User: The target is an acyl-CoA thioester hydrolase from Moraxellaceae.

Target sequence: MRLMWTVQPAYIHQVIVNSTHQDEFGHTNNVAYLQWLEQAAWGHSNALGLDIAAYYRLGCGCVVRKHELNYRLPTYAGDELQIGTWISANDGKLSTTRDYQIIRVADGKTVLTGQTQFVTVDMKTGKPKRMPDEFISAYQVLSA

Starting nanobody, numbered sequentially along the chain: EVQLVESGGGLVQAGGSLRLSCVASGITFISDFMAWYRQPPGNERDWVATIVGSKLLYADSVKGRFTVSRDNAKNTLYLQMNSLEPEDTATYYCWDYDRDIWGQGTLVTVSS

Predicted structure:
Amino acid sequence: MRLMWTVQPAYIHQVIVNSTHQDEFGHTNNVAYLQWLEQAAWGHSNALGLDIAAYYRLGCGCVVRKHELNYRLPTYAGDELQIGTWISANDGKLSTTRDYQIIRVADGKTVLTGQTQFVTVDMKTGKPKRMPDEFISAYQVLSA
Amino acid sequence: EVQLVESGGGLVQAGGSLRLSCVASGITFISDFMAWYRQPPGNERDWVATIVGSKLLYADSVKGRFTVSRDNAKNTLYLQMNSLEPEDTATYYCWDYDRDIWGQGTLVTVSS
């Protein structure tokens, strides 16, 4: 079955929903989705060689400025999901934007779309800091 | 035209407190990414604090003494400065990341 990605993701994280992810209505808890997005973001960064050790070595980190999540369809225990992620904007200075799409494998439907805006800071102090060249070359923008 | 105007500076004795205001005009609401900087006499501008999204970040030299807050209804960013020390003497500036604009500054003098 071909999955309908808006942009072919740079990285795909796979999850099987289990009962610990459910809320009192039997639907996947909203916080679970955010946790999976974070896992996908780190998975992509690690694959690029930008793991937490690299962030410390470069002296730069990222803080979240804004999350935007659109919950399109409920999910349930047993659902297999693919979380696709890619960089949708990078100004080469302070700001990087990451997009997400979650597809349910069984029917190929999009269950969530999301976007996170990051700001580069000094890892030690938290001061706004121009991103290093390594961020610029690794976090390349993908577009449709 | 968007402008930032700092106020609330003045002369204060060591150990005292001041509250600085940064009022934005010409817009409906202030940015969710703003910072305070300061320039001590004869020195370069130093970072003091940042508000970005839900995060508040402080320079080590001011942690526990300074607090950033904002009032969206008044388009105002605040810097509450407690337990002031002579080393805090500087002109204080606010900065708006989205618009890349600075205020004109407000002078804080801390006497020993």

Reply: Every structure and binding effect discussed here is predicted by computation, not measured.

User: The first trial is p.Tyr97His, in the binder's CDR3. The starting design has no reliable pose, so Tyr97 has no known contacts. What happens?

Reply: Predicted affinity falls, and the starting design remains the incumbent, the best so far. The variant cannot be placed reliably either, so no contacts explain the drop.

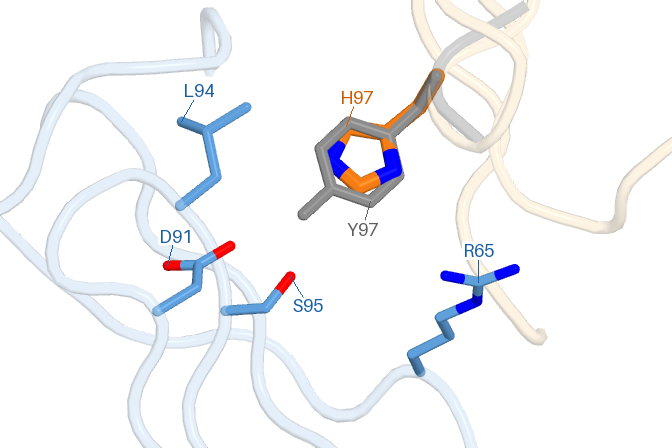
The p.Tyr97His swap, with the old side chain gray, the new one orange, and target Arg65, Asp91, Leu94 and Ser95 blue. Only one of the repeated predictions is pictured each time, with dashes for its possible hydrogen bonds; the text counts only contacts that most of the models share.

User: What about p.Thr50Val + p.Tyr97Arg, in CDR2 and CDR3, again without known contacts?

Reply: The pair is predicted to be deleterious and is dropped. The pose stays uncertain, and neither swap can be blamed individually.

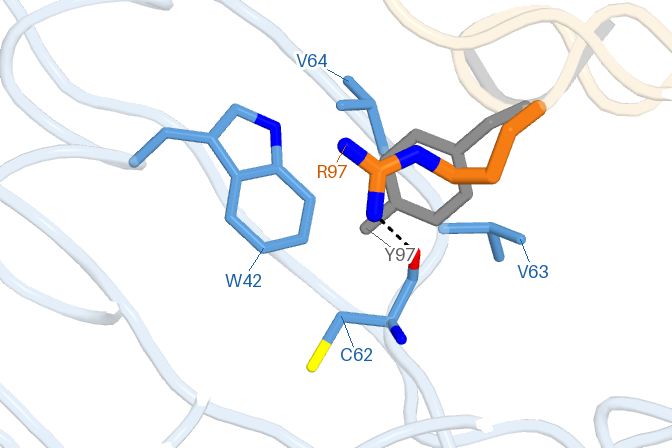
The p.Tyr97Arg swap near target Trp42, Cys62, Val63 and Val64, with the old binder laid onto the new pose.

User: From the same unplaced start, what does p.Ser31Thr + p.Leu57Phe do in CDR1 and CDR2?

Reply: Predicted affinity rises, and both swaps enter the incumbent, which now has a credible pose. Thr31 only grazes target Arg65, while Phe57 rests against target Val63 and Gly126. A flat ring may suit that patch, since glycine leaves the backbone accessible, but this trial does not separate the two swaps.

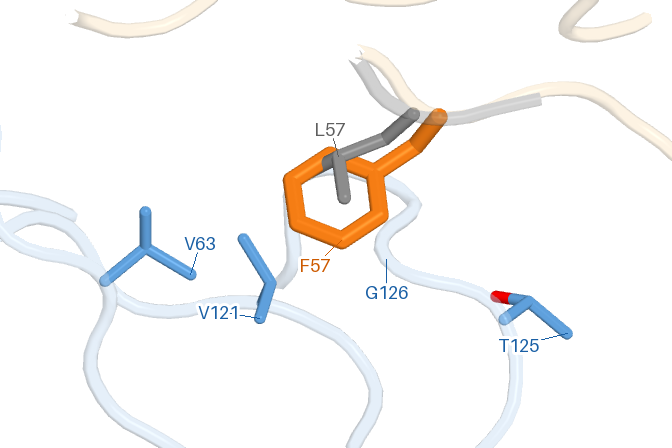
The p.Leu57Phe swap beside target Val63, Val121, Thr125 and Gly126.

User: Binder Lys55, in CDR2, lies against target Val63. How does p.Lys55Met fare?

Reply: It is predicted to be neutral, so lysine stays. Methionine makes no lasting target contact, which suggests that lysine's packing contributes little.

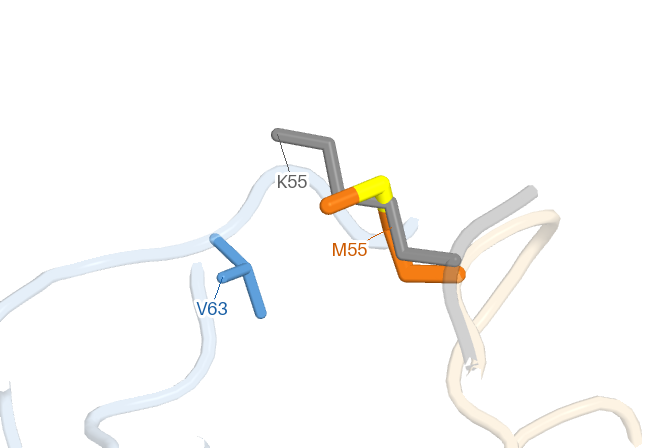
The p.Lys55Met swap with target Val63.

User: And p.Tyr58Glu, where the CDR2 tyrosine just brushes target Thr125?

Reply: Predicted affinity holds about level, and the incumbent stands. Glutamate brushes the same threonine, so this position seems too peripheral for the ring or the charge to matter much.

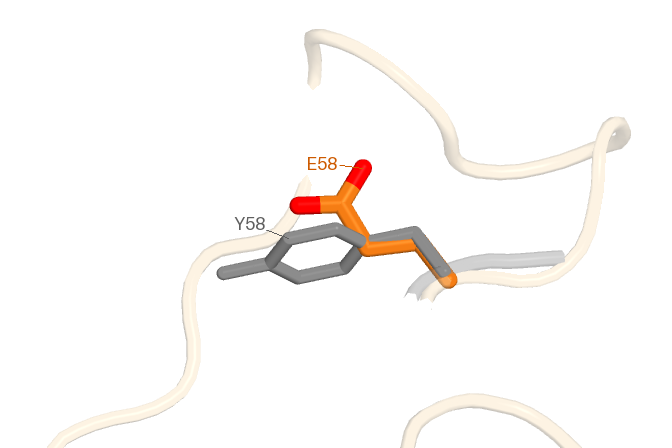
The p.Tyr58Glu swap, with no target residue near enough to draw.

User: Next is p.Phe29Ser + p.Phe57Leu. Binder Phe29, in CDR1, has no stable target partner, while Phe57 covers target Val63 and Gly126.

Reply: The predicted effect is neutral, and the pair is not kept. Ser29 also stays clear of the target. Leu57 only skims target Val63, Val121 and Gly126, and binder Phe33 loses its packing against target Pro128. The contacts do not explain why this looser fit has no apparent cost.

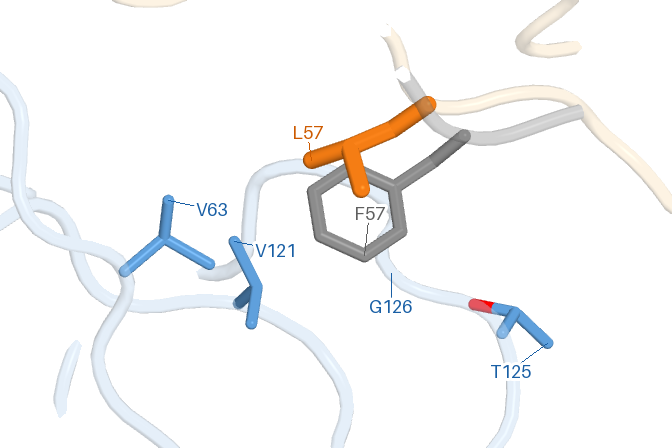
The p.Phe57Leu swap beside target Val63, Val121, Thr125 and Gly126.

User: In CDR3, Asp98 forms a salt bridge with target Arg65. What comes of p.Asp98Trp?

Reply: The predicted effect is negative, so aspartate stays. The variant has no dependable pose, plausibly because a bulky, uncharged ring cannot replace a carboxylate paired with arginine.

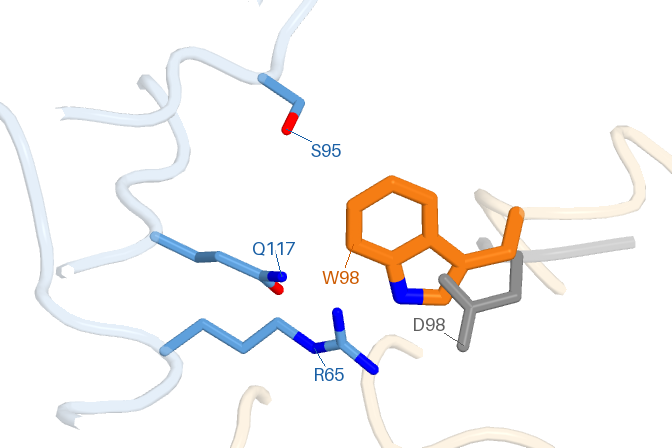
The p.Asp98Trp swap with target Arg65, Ser95 and Gln117.

User: Binder Val52, in CDR2, sits against target Val63, Arg65 and Val119. What does p.Val52Ile do?

Reply: It is predicted to be beneficial and is carried forward. Isoleucine meets the same residues, and its extra carbon probably fills the space by the two target valines more snugly. Binder Tyr97 loses its contact with target Ser95, without erasing the gain.

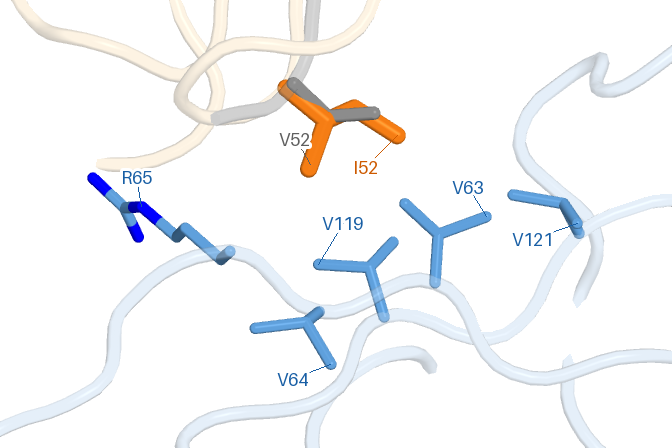
The p.Val52Ile swap among target Val63, Val64, Arg65, Val119 and Val121.

User: In CDR1, Asp32 both packs against target Arg65 and forms a salt bridge with it. How about p.Asp32Trp?

Reply: Predicted affinity falls, and the swap is discarded. Tryptophan hardly reaches the arginine. Binder Tyr97 regains target Ser95, but that apparently cannot make up for the lost charge pair.

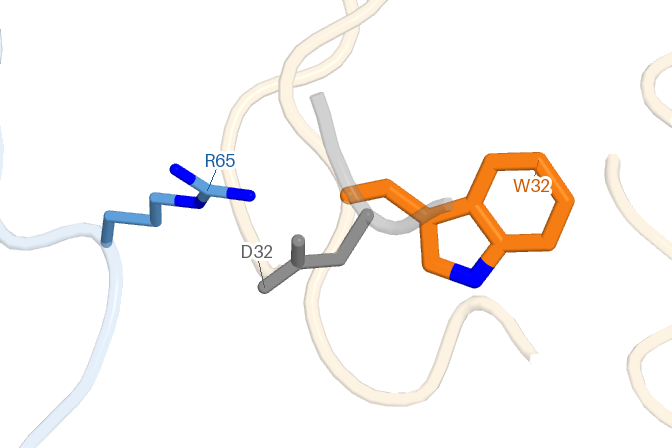
The p.Asp32Trp swap with target Arg65.

User: Binder Thr50 rests on target Pro128. What follows from p.Thr50Lys?

Reply: The predicted effect is strongly negative, so threonine stays. The binder can no longer be placed with confidence. A long, charged side chain probably fits poorly where a short one meets the nonpolar proline ring.

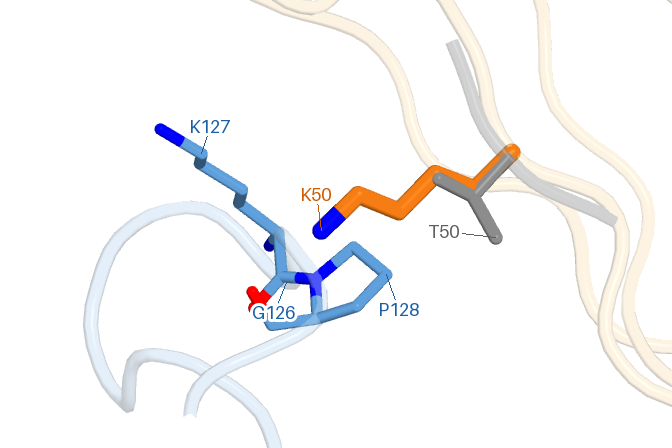
The p.Thr50Lys variant laid onto the earlier design's pose, near target Gly126, Lys127 and Pro128.

User: Back at binder Lys55, still against target Val63, what about p.Lys55Asn?

Reply: Predicted affinity rises, and Asn55 joins the incumbent. It hydrogen-bonds to the backbone of target Val64, and binder Tyr97 again meets target Ser95. The short amide seems suited to an available backbone group on that strand, offering a bond that methionine's side chain does not.

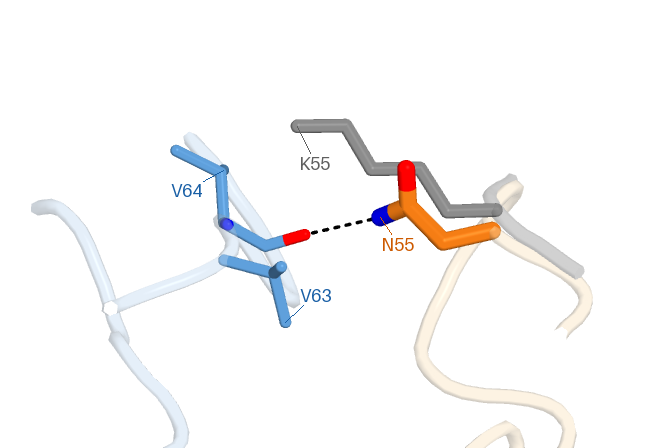
The p.Lys55Asn swap beside target Val63 and Val64.

User: What happens with p.Asp32Glu, given the aspartate's packing and salt bridge with target Arg65?

Reply: The swap is predicted to be deleterious, and Asp32 remains. Glutamate keeps both interactions, so the contacts alone do not explain the result. Its longer, more flexible side chain may be costlier to hold in position.

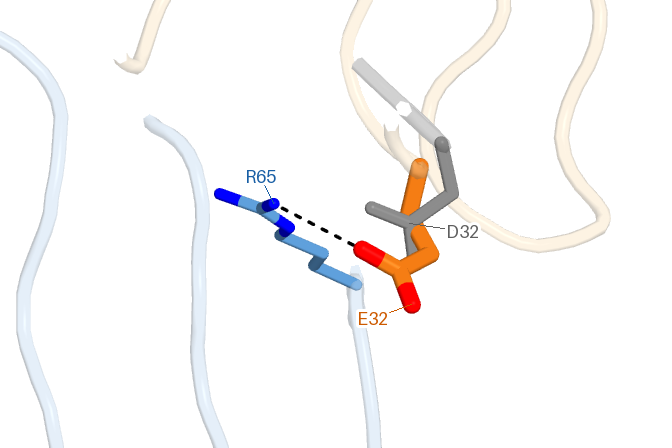
The p.Asp32Glu swap with target Arg65.

User: Binder Phe57 still lies on target Val63 and Gly126. How does p.Phe57Trp fare?

Reply: Predicted affinity falls sharply, leaving the incumbent unchanged. No trustworthy pose remains, which suggests that the double ring is too large for this patch.

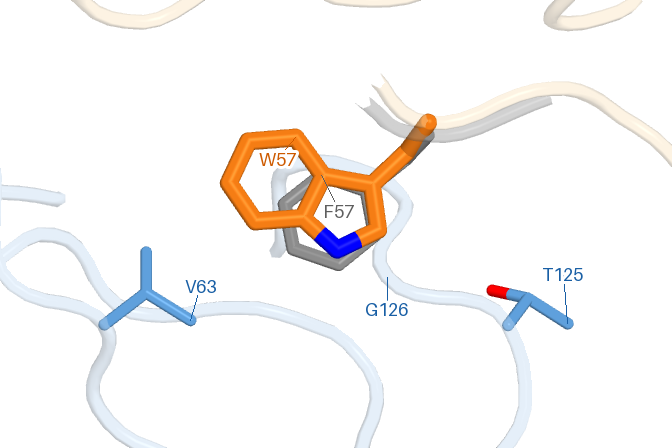
The p.Phe57Trp swap near target Val63, Thr125 and Gly126.

User: Consider p.Phe57Leu + p.Tyr97Phe. Phe57 has those same partners, while binder Tyr97 hydrogen-bonds to target Asp91 and leans on target Leu94 and Ser95.

Reply: Together they have a negative predicted effect, and neither is kept. Leu57 holds target Gly126 but loses Val63. Phe97 keeps its packing but lacks the hydroxyl for the hydrogen bond. Either loss could matter, and leucine's earlier neutral showing, in another pair and background, does not settle which.

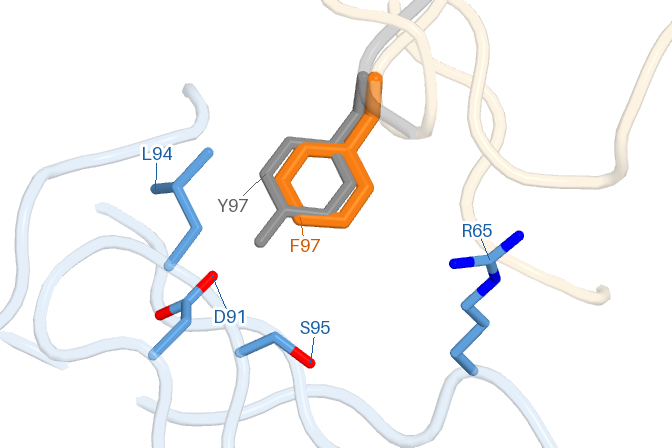
The p.Tyr97Phe swap with target Arg65, Asp91, Leu94 and Ser95.

User: With binder Ile52 against target Val63, Arg65 and Val119, what does the reversal p.Ile52Val do?

Reply: Predicted affinity falls, so isoleucine stays. Valine touches the same residues, and binder Trp95 gains packing against target Leu94. Isoleucine is now favored in two backgrounds, supporting the idea that it fills this space better.

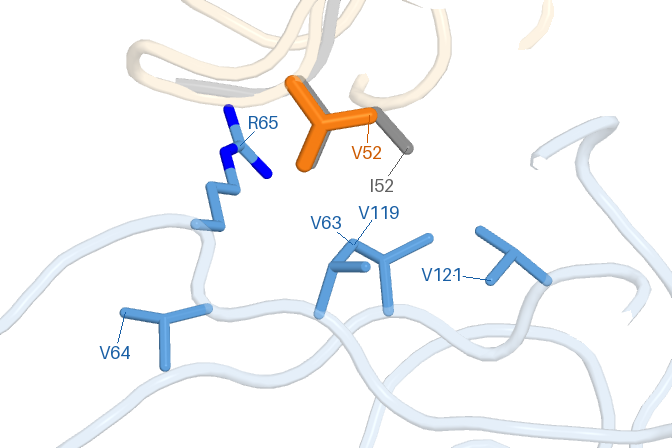
The p.Ile52Val swap among target Val63, Val64, Arg65, Val119 and Val121.

User: And p.Arg99Tyr, at a CDR3 position with no persistent target contact?

Reply: It is predicted to be neutral and is not adopted. Tyrosine finds no steady partner either, as expected for a side chain outside the interface.

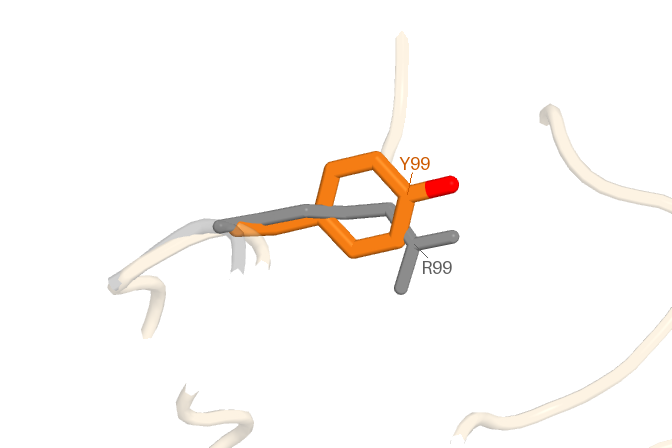
The p.Arg99Tyr swap, with no target residue within drawing range.

User: What about p.Phe57Lys, replacing the ring that covers target Val63 and Gly126?

Reply: The predicted effect is negative, and Phe57 is retained. Lysine reaches the glycine but not the valine. A flexible, charged chain is probably a poorer cover for this nonpolar spot.

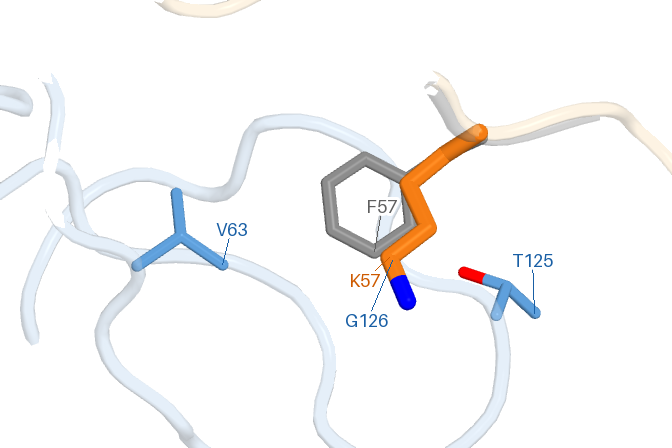
The p.Phe57Lys swap near target Val63, Thr125 and Gly126.

User: In CDR3, Trp95 makes only glancing contact with target Leu94 and Pro128. What does p.Trp95Tyr do?

Reply: The predicted effect is positive, and this variant becomes the incumbent. Tyr95 itself has no steady target contact, but other binder residues shift. Asn55 gains packing against target Val63. Tyr97 settles on target Pro128, which framework Trp47 leaves, and gives up its hydrogen bond to target Asp91 and its contact with target Ser95. The smaller ring at 95 may let its neighbors seat better, though these mixed changes give no clear cause.

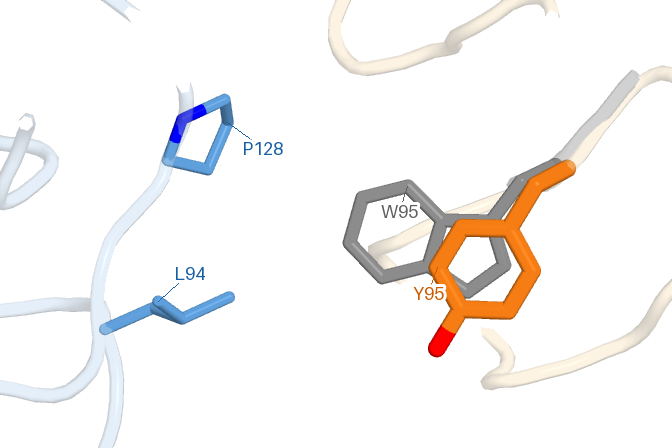
The p.Trp95Tyr swap with target Leu94 and Pro128.

User: Which design is best overall?

Reply: The incumbent carrying p.Ser31Thr + p.Val52Ile + p.Lys55Asn + p.Leu57Phe + p.Trp95Tyr. Its predicted affinity is far above the start's, and its interface is modelled with confidence.

Its sequence is: EVQLVESGGGLVQAGGSLRLSCVASGITFITDFMAWYRQPPGNERDWVATIIGSNLFYADSVKGRFTVSRDNAKNTLYLQMNSLEPEDTATYYCYDYDRDIWGQGTLVTVSS

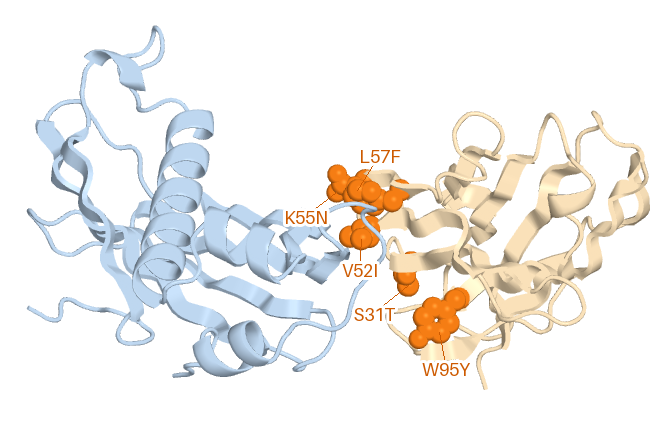
The whole final complex, with the target pale blue, the binder pale orange, and side chains that differ from the start as orange spheres.

User: What does this target want from a binder?

Reply: The predictions favor acidic partners for target Arg65, surrounded by closely fitted nonpolar packing. Binder Asp32 and Asp98 supply the salt bridges, and at 32 the shorter acid is preferred.

On the target's strands, binder Ile52 covers target Val63, Arg65 and Val119, while binder Asn55 offers a short amide to the backbone of target Val64. A single aromatic ring at binder position 57 spans target Val63 and Gly126, although leucine is tolerated in one pairing.

Toward the target's loops, compact binder Thr50 meets target Pro128, and aromatic binder Tyr97 meets target Leu94 and Pro128. Tyrosine is favored over tryptophan at binder position 95, apparently indirectly. Binder Phe33 lies across target Arg65, Leu94, Val119 and Pro128, and binder Trp47 against target Thr125 and Lys127, but neither is tested by a swap.

The predictions argue against lysine at binder positions 50 and 57, tryptophan at 32, 57 and 98, and, in the starting background, histidine at 97. The swaps tried at the peripheral positions 58 and 99 leave predicted affinity about where it is.